The target is the OB-fold nucleic acid binding protein (tRNA/helicase-type) from Methanococcus voltae.

Target sequence: MYKLQKICELSDIDSTVALIGNVKLVDYKGKKLKLYDETGEIVVSKVDGHYEKDDTLMILGILKLTPRGNVIYSNKVAKISDEIGKNAQIIEKYVSNICKY

Starting antibody Fv, each chain numbered sequentially (H: marks heavy-chain residues and L: light-chain residues, while target residues have no prefix): VH: EVQLQESGPSLVKPSQTLSLTCSVTGDSISKNKVSWIRKFPGNKLEYMGYIGKFGLPDYHPSLKSRISITRDTSKNQHYLQLSSVTTEDTATYYCANTRFDYWGEGTLVTVSA VL: DIVLTQSPATLSVTPGDSVSLSCRASQSEWKSVHWYQQKSHESPRLLIKYTDILNSGIPSRFSGSGSGTDFTLSINSVETEDFGMYFCQQDSDDTWTFGGGTKLEIK

Here is the predicted structure of the unmutated complex.
């Protein structure tokens, strides 16, 4: 079961996670992205397909701890529209009371 | 189609603040996310910084003590301020989208006494 | 700090020649490079993104490749409109870095 979270909420190693973020950095040959939301940044690995800076993505995956910090090993990546980004802004309003930005 | 246009003074005295405006037309992505780049004499390009989707700037480390990038989304304008300029800040200043596939025409700013 | 070293600084060729421009990154976790052309009195124009993806509207005589920290822009059969400056650029956590440029000029 995936629960939609903000990057700052990610703490449960080896748990399933879901998040919406924007692409900051791309290394498609290394199959990795860096995503950001208003609360932080995170690396997403094992990404199939090509995405570009500023794409809005929904990521379903598993939170892992590596020597360089937390990463998400993606199970699914979907490019989503601005309309779905509006729904993320509604969720953001609730989450920002939990995480300081 | 995205269009970007830089504007501001072409001459600034040393120790003053350089202030430029980037006006953006086209799709909404470009209106919210603008980067600033400058080209020095001798054809050297330097990324200066950008302002992202959430209005948070990200600055080149060498400039972060002197630079301010802001925006006014109601006017579709982005602003660059660079304080305490010297003759080494003489350059052509560009604004661009964050993918760098649309660039403004550039504006030459000369820093001279 | 990431440094992009472009070589040669100047490349003199005759139209019809095929050429390769080199860009070497000093370090990077994010192993991809973008390429730009800038002609006199013009703004930079994106040619190649993410090492080897041709930007929309760019002629197919342009191509890119890369391995490790070494990246190449290739122009198959240079045309007269291709003369000008060429820059590589890499994204990183700290900044977005441009190389020093290669000038492609007529022999």
């Amino acid at each position: 079961m995936y629960k939609l979270q903000k990057i700052c909420e990610l703490s449960d190693i080896d748990s399933t996670v879901a998040l919406i973020g924007n692409v900051k950095l791309v290394d498609y040959k290394g199959k990795k992205l860096k995503l950001y939301d208003e609360t932080g940044e995170i690396v997403v690995s094992k990404v199939d397909g090509h995405y570009e800076k500023d794409d809005t993505l929904m990521i379903l995956g598993i939170l892992k701890l590596t020597p360089r910090g937390n990463v998400i090993y993606s199970n699914k990546v979907a490019k989503i529209s601005d309309e779905i980004g509006k729904n993320a802004q509604i969720i953001e309003k609730y989450v920002s009371n939990i995480c300081k930005y | 189609e995205v269009q970007l246009q830089e504007s501001g003074p072409s001459l600034v005295k040393p120790s003053q603040t350089l202030s430029l405006t980037c006006s953006v037309t086209g799709d909404s992505i470009s209106k919210n996310k603008v980067s600033w780049i400058r080209k020095f004499p001798g054809n050297k390009l330097e990324y200066m910084g950008y302002i992202g989707k959430f209005g948070l700037p990200d600055y080149h480390p060498s400039l972060k003590s002197r630079i301010s990038i802001t925006r006014d989304t109601s006017k579709n304008q982005h602003y660059l301020q660079l304080s305490s300029v010297t003759t080494e800040d003489t350059a052509t200043y560009y604004c661009a989208n964050t993918r760098f596939d649309y660039w403004g025409e550039g504006t030459l700013v000369t820093v001279s006494a | 700090d990431i440094v992009l070293t472009q070589s040669p600084a100047t490349l003199s060729v005759t139209p019809g020649d095929s050429v390769s421009l080199s860009c070497r990154a000093s370090q990077s976790e994010w192993k991809s490079v973008h390429w730009y052309q800038q002609k006199s009195h013009e703004s930079p124009r994106l040619l190649i993104k993410y090492t080897d993806i041709l930007n929309s509207g760019i002629p197919s005589r342009f191509s890119g490749s890369g391995s490790g920290t070494d990246f190449t822009l290739s122009i198959n059969s240079v045309e007269t409109e291709d003369f000008g400056m060429y820059f590589c650029q890499q994204d990183s956590d700290d900044t977005w870095t441009f190389g020093g440029g290669t000038k492609l000029e007529i022999k």

Every structure and binding outcome here is computed, not measured.

## Step 1

With H:T98L + L:D52I + L:S92A, the complex is predicted to be less stable, and the starting design remains the reference. H:Thr98 in CDR-H3 hydrogen-bonds to the target's Lys53 and Asp54, while the other two positions only graze the target. Losing threonine's hydroxyl may matter, but the variant has no reliable pose to show it.

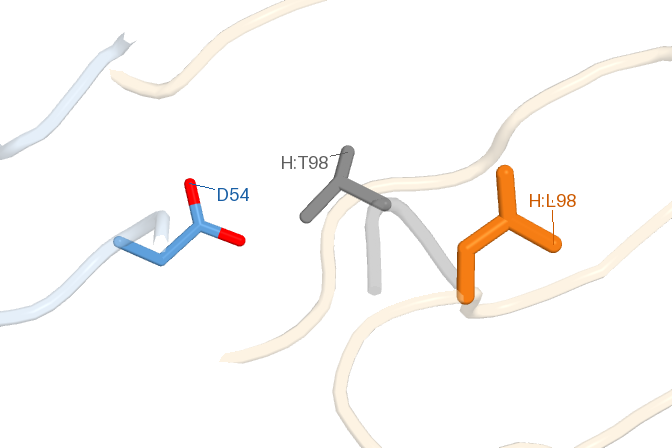
H:T98L near Asp54, overlaid on the earlier pose, with the old side chain gray, the new one orange and target residues blue. The close-ups each come from a single predicted structure, whose polar contacts are dashed; the discussion ignores those that don't recur across predictions.

## Step 2

H:F54K + H:T98W + L:D93E is predicted to be far worse than the reference. H:Phe54 in CDR-H2 packs against Tyr36, Asp37 and Glu38, and L:Asp93 in CDR-L3 forms a salt bridge with Lys34. The variant cannot be placed confidently, so the cause is unresolved.

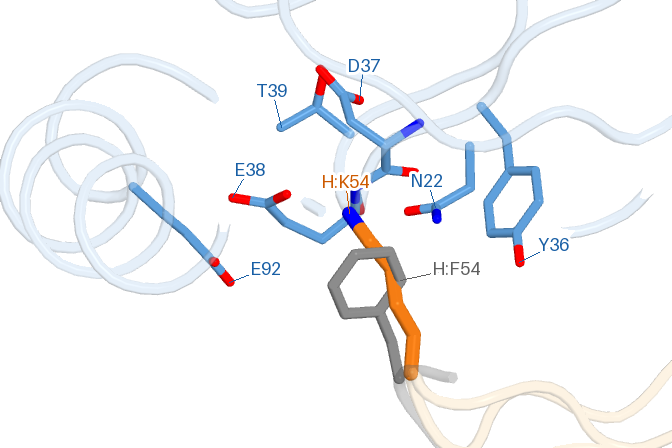
H:F54K near Tyr36, Asp37 and Glu38, overlaid on the earlier pose.

## Step 3

After L:S32N + L:I53R, the binder is predicted to bind more tightly, and this becomes the reference. L:Asn32 in CDR-L1 keeps serine's hydrogen bond to the Val26 backbone. In CDR-L2, L:Arg53 trades isoleucine's packing on Tyr28 for packing and a hydrogen bond with His50. A long polar side chain plausibly suits this target loop, though neither edit is tested alone.

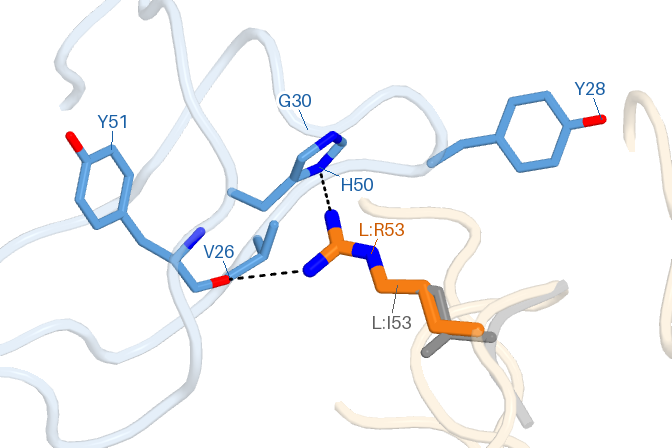
L:I53R with Tyr28, His50 and Tyr51.

## Step 4

The binder is changed by L:E29V + L:D93T + L:W96Y, and a large impairment of binding is predicted. The edits remove the acids that pair with Arg68 and Lys34 and shrink the ring resting on Lys53. No dependable pose emerges to show which matters.

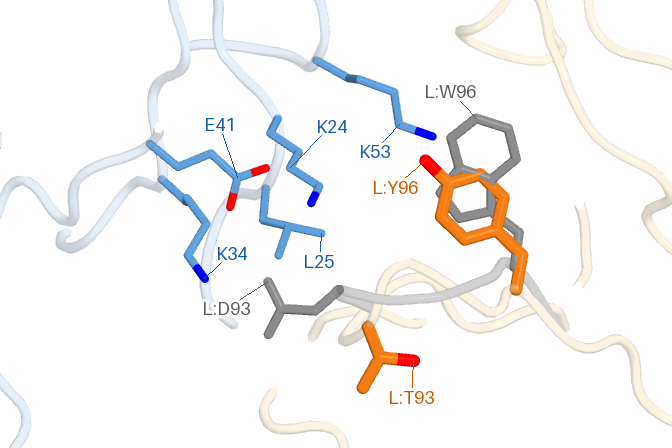
L:D93T + L:W96Y near Lys34, Glu41 and Lys53, overlaid on the earlier pose.

## Step 5

With H:G52K + H:R99K + L:W96N, binding is expected to increase, and all three edits carry forward. H:Lys52 adds packing on Tyr36 where glycine had no steady contact, despite lying near the like-charged Lys24. H:Lys99 preserves arginine's salt bridges to Glu52 and Asp55. L:Asn96 largely lets go of Lys53, while H:Tyr50 engages Lys53 and Asp54. The gain may come from this redistribution.

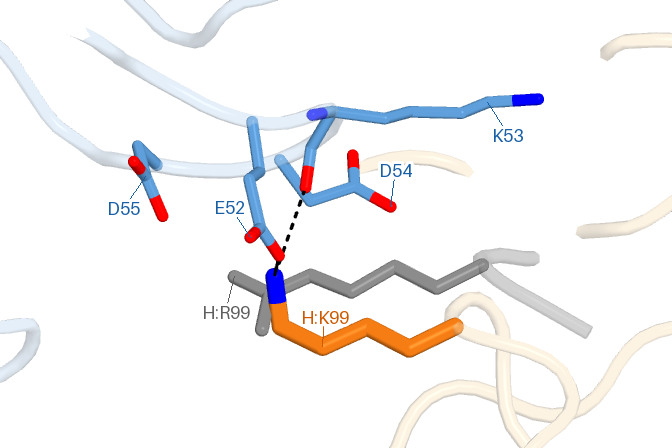
H:R99K with Glu52, Lys53, Asp54 and Asp55.

## Step 6

Given H:F54H + L:N32F, the modelled complex is less stable. H:His54 keeps phenylalanine's packing on Asp37 and Glu38 but loses Tyr36 and Gln89. L:Phe32 rests on Val26 but cannot hydrogen-bond to its backbone, and H:Lys99 loses Asp55. Covering a strand's polar backbone without pairing with it may be costly.

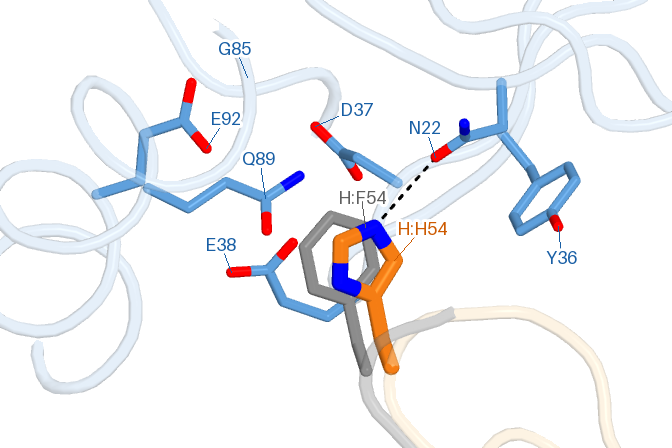
H:F54H with Tyr36, Asp37, Glu38 and Gln89.

## Step 7

L:E29V + L:K31M is predicted to improve on the reference and replaces it. L:Val29 gives up the Arg68 salt bridge. Where lysine made no steady contact, L:Met31 pairs backbone to backbone with Val26 and packs along Asp27, Tyr28 and Lys29. The pose shifts, and L:Asn32 adds a hydrogen bond to the Lys24 backbone. An uncharged side chain probably lets CDR-L1 settle closer to this lysine-rich stretch.

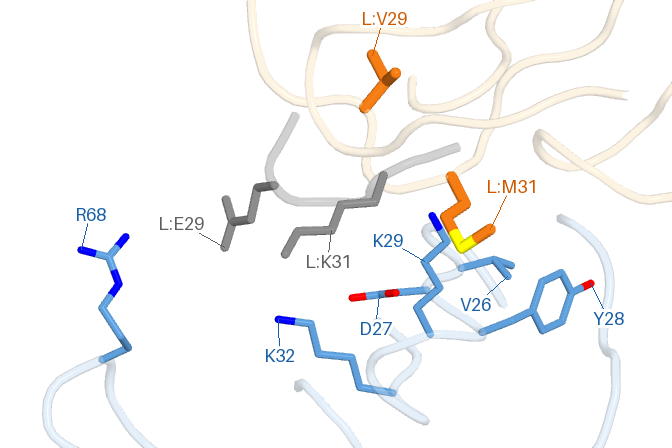
L:K31M + L:E29V with Val26, Asp27, Tyr28, Lys29 and Arg68.

## Step 8

After L:V29I + L:N32K + L:S92D, predicted binding is much looser, with no trustworthy pose. Positions L:29 and L:92 only brush the target, whereas L:Asn32 bonds to the Lys24 and Val26 backbones. Exchanging its amide for a positive charge near Lys24 is a plausible cause.

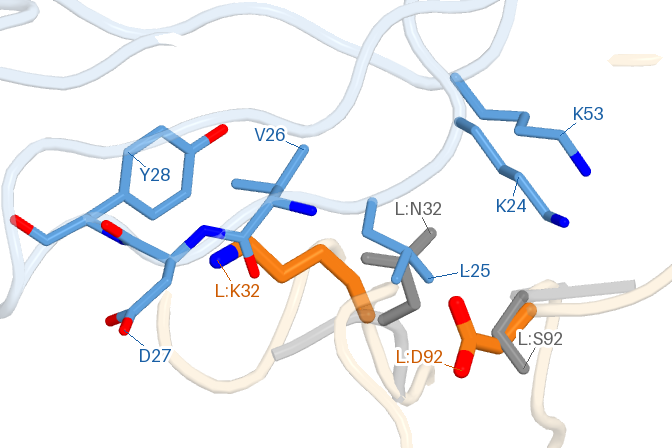
L:N32K + L:S92D near Lys24, Leu25 and Val26, overlaid on the earlier pose.

## Step 9

L:K49N + L:Y50K + L:D91Q brings a large predicted loss of binding and leaves the pose uncertain. In the reference, framework residue L:Lys49 pairs with Glu52, L:Tyr50 packs on Val26, Tyr28 and Glu52 and bonds to the Lys53 backbone, and L:Asp91 holds Lys53. Disturbing this whole cluster probably removes too much support.

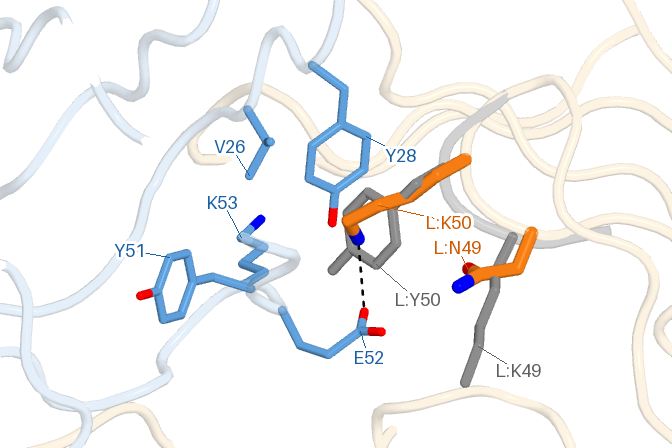
L:Y50K + L:K49N with Val26, Tyr28, Glu52 and Lys53.

## Step 10

With L:D91F + L:S92F, binding is expected to fall sharply. L:Phe92 gains packing on Leu25, but L:Phe91 loses aspartate's grip on Lys53. The pose moves, costing CDR-L1 contacts with Lys24, Tyr28 and Val43. The rings seem too bulky for this spot.

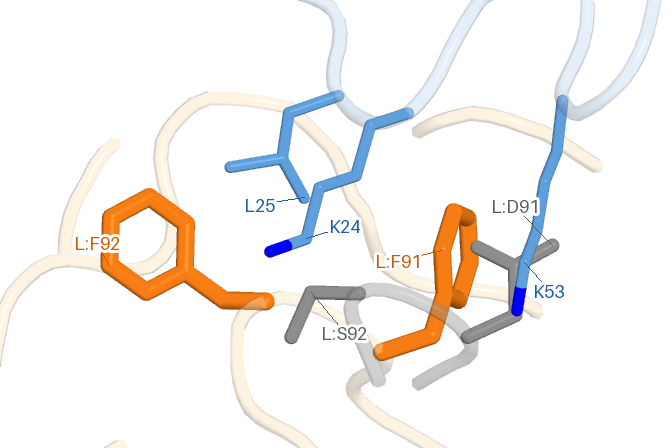
L:D91F + L:S92F with Lys24, Leu25 and Lys53.

## Step 11

If the binder acquires L:W30L + L:M31K, the complex is predicted to be far less stable, and its pose is unresolved. L:Trp30 lies across Leu25 to Asp27, Lys32 to Lys34, and Val43, an area leucine is unlikely to cover. The second edit restores the lysine that previously found no steady partner.

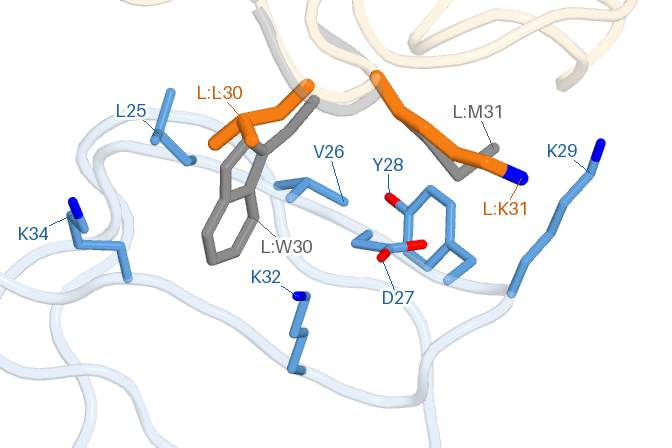
L:W30L + L:M31K near Leu25 to Lys29, Lys32 and Lys34, overlaid on the earlier pose.

## Step 12

L:M31N + L:Y50R + L:R53F is predicted to be far worse than the reference. All three original residues pack on Tyr28, and L:Arg53 now also forms a salt bridge with Glu52. Remodelling that shared patch may explain the loss, but the variant's placement is too doubtful to tell.

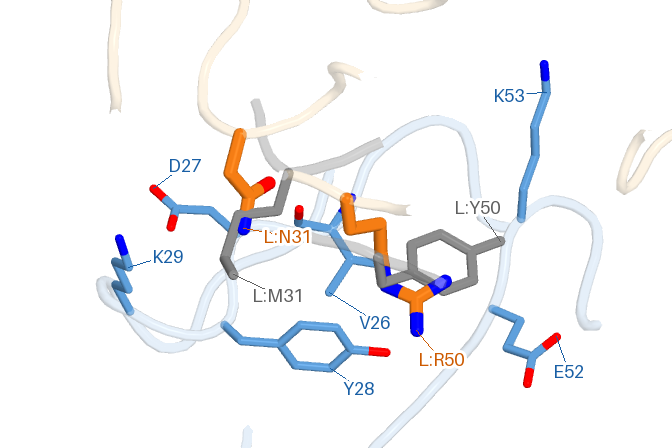
L:M31N + L:Y50R with Val26, Tyr28, Lys29 and Glu52.

## Step 13

After L:Y50R + L:D93E, the binder is expected to bind much more loosely. L:Arg50 still packs on Val26 and Tyr28 and gains a salt bridge to Glu52, but lacks tyrosine's hydrogen bond to the Lys53 backbone. L:Glu93 makes a backbone hydrogen bond with Lys53, which aspartate only grazed, while L:Asn32 loses Lys24. The new polar contacts apparently do not compensate.

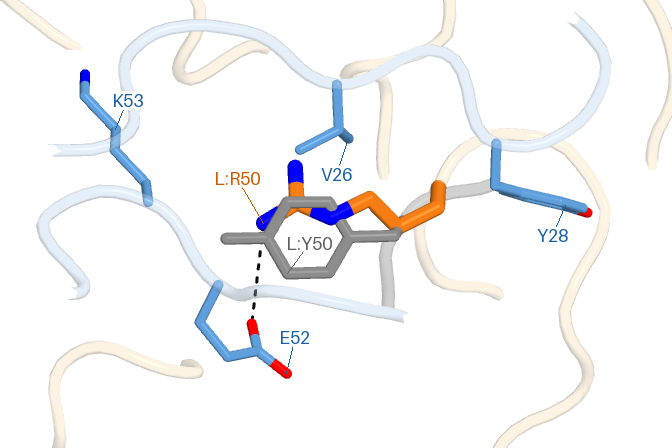
L:Y50R with Val26, Tyr28, Glu52 and Lys53.

## Step 14

The binder is changed by L:Y50F + L:R53I, and predicted binding suffers heavily. Without the hydroxyl, L:Phe50 loses the bond to the Lys53 backbone, and it also leaves Tyr28. L:Ile53 keeps packing on Tyr28 and His50 but cannot pair with Glu52. Packing alone seems insufficient beside this charged loop.

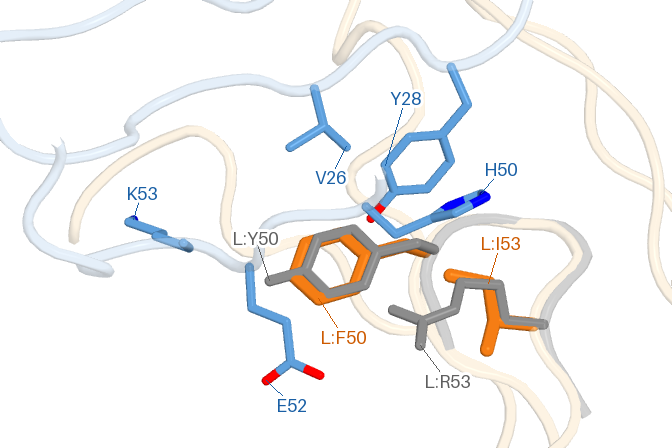
L:Y50F + L:R53I with Tyr28, His50, Glu52 and Lys53.

## Step 15

With H:K53N + L:S92W, binding is expected to drop steeply, and no clear pose is found. H:Lys53 has no steady target contact and L:Ser92 only brushes Lys24, Leu25 and Lys53. Lost contacts therefore explain little, though tryptophan may crowd the interface.

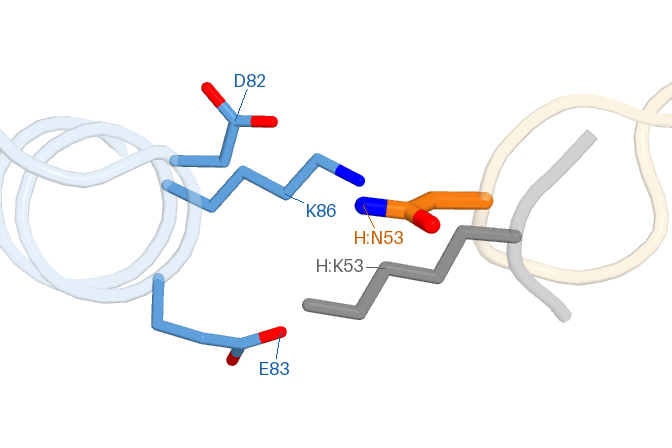
H:K53N near Asp82, Glu83 and Lys86, overlaid on the earlier pose.

## Step 16

Given H:F54S + L:D52I + L:N55V, the complex is predicted to be more stable, and this becomes the reference. L:Ile52 packs on Tyr28, where aspartate had no steady contact. H:Phe54 had only a glancing contact left to lose, and position L:55 has no steady partner before or after. Extra nonpolar cover on Tyr28 is the likeliest benefit, though it is not isolated.

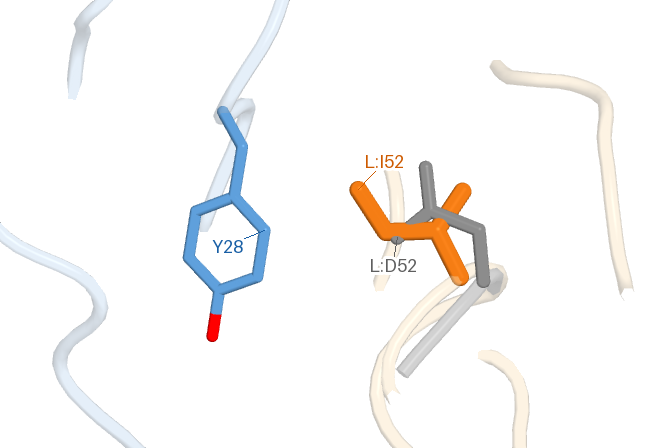
L:D52I with Tyr28.

## Step 17

H:K99N + L:N32V is far worse than the reference in predicted binding. H:Asn99 loses the Glu52 salt bridge. L:Val32 still packs on Leu25 but cannot make asparagine's bonds to the Lys24 and Val26 backbones. Either loss could be responsible.

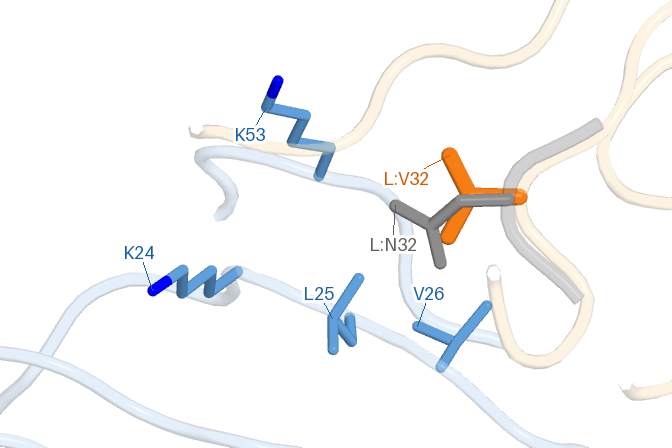
L:N32V with Lys24, Leu25 and Val26.

## Step 18

After L:W30Y + L:N32Q, modelled binding is much weaker. L:Gln32 keeps asparagine's contacts, but L:Tyr30 retains only Leu25 from tryptophan's broad footprint, and L:Ile52 slips off Tyr28. This points to the smaller ring as the main cost.

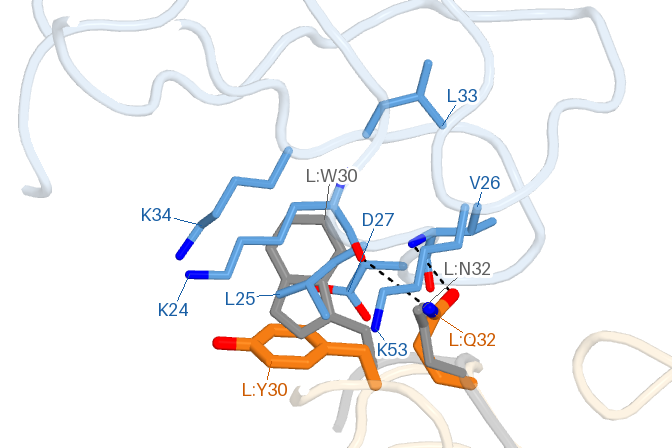
L:W30Y + L:N32Q with Lys24 to Asp27, Leu33 and Lys34.

## Final design

The best design comes from step 16 and is predicted to bind far better than the start, with a confidently modelled interface. It carries H:G52K + H:F54S + H:R99K + L:E29V + L:K31M + L:S32N + L:D52I + L:I53R + L:N55V + L:W96N.

Final sequence: VH: EVQLQESGPSLVKPSQTLSLTCSVTGDSISKNKVSWIRKFPGNKLEYMGYIKKSGLPDYHPSLKSRISITRDTSKNQHYLQLSSVTTEDTATYYCANTKFDYWGEGTLVTVSA VL: DIVLTQSPATLSVTPGDSVSLSCRASQSVWMNVHWYQQKSHESPRLLIKYTIRLVSGIPSRFSGSGSGTDFTLSINSVETEDFGMYFCQQDSDDTNTFGGGTKLEIK

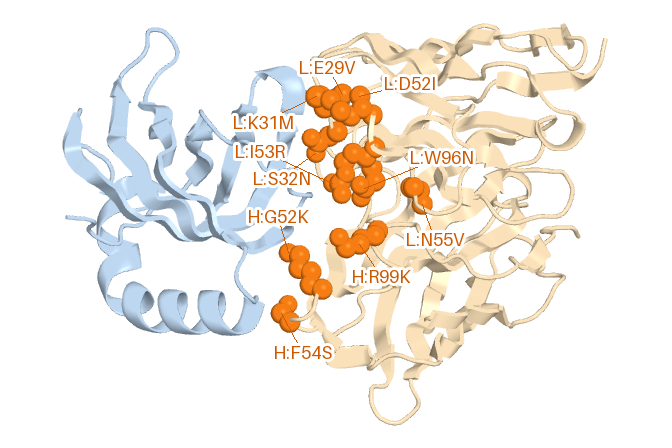
The whole final complex, with the target pale blue, the binder pale orange and side chains that differ from the start as orange spheres.

## What the target wants

The predictions favor an interface carried mainly by the light chain, although edits always come in groups and single-position preferences are inferred. Along the Lys24 to Asp27 strand, they favor tryptophan at L:30 for broad packing, methionine at L:31 lying along the target, and asparagine at L:32 to hydrogen-bond with its backbone.

Around Tyr28 and the His50 to Lys53 loop, they favor tyrosine at L:50 for both ring and hydroxyl, nonpolar isoleucine at L:52 and arginine at L:53. Glu52 pairs with positive side chains at L:49, L:53 and H:99, while Lys53 is held by aspartates at L:91, L:93 and L:94.

The predictions argue against smaller residues at L:30, lysine at L:31, side chains that cannot hydrogen-bond at L:32, replacing L:Tyr50, bulky rings at L:91 and L:92, and removing the positive charges around Glu52.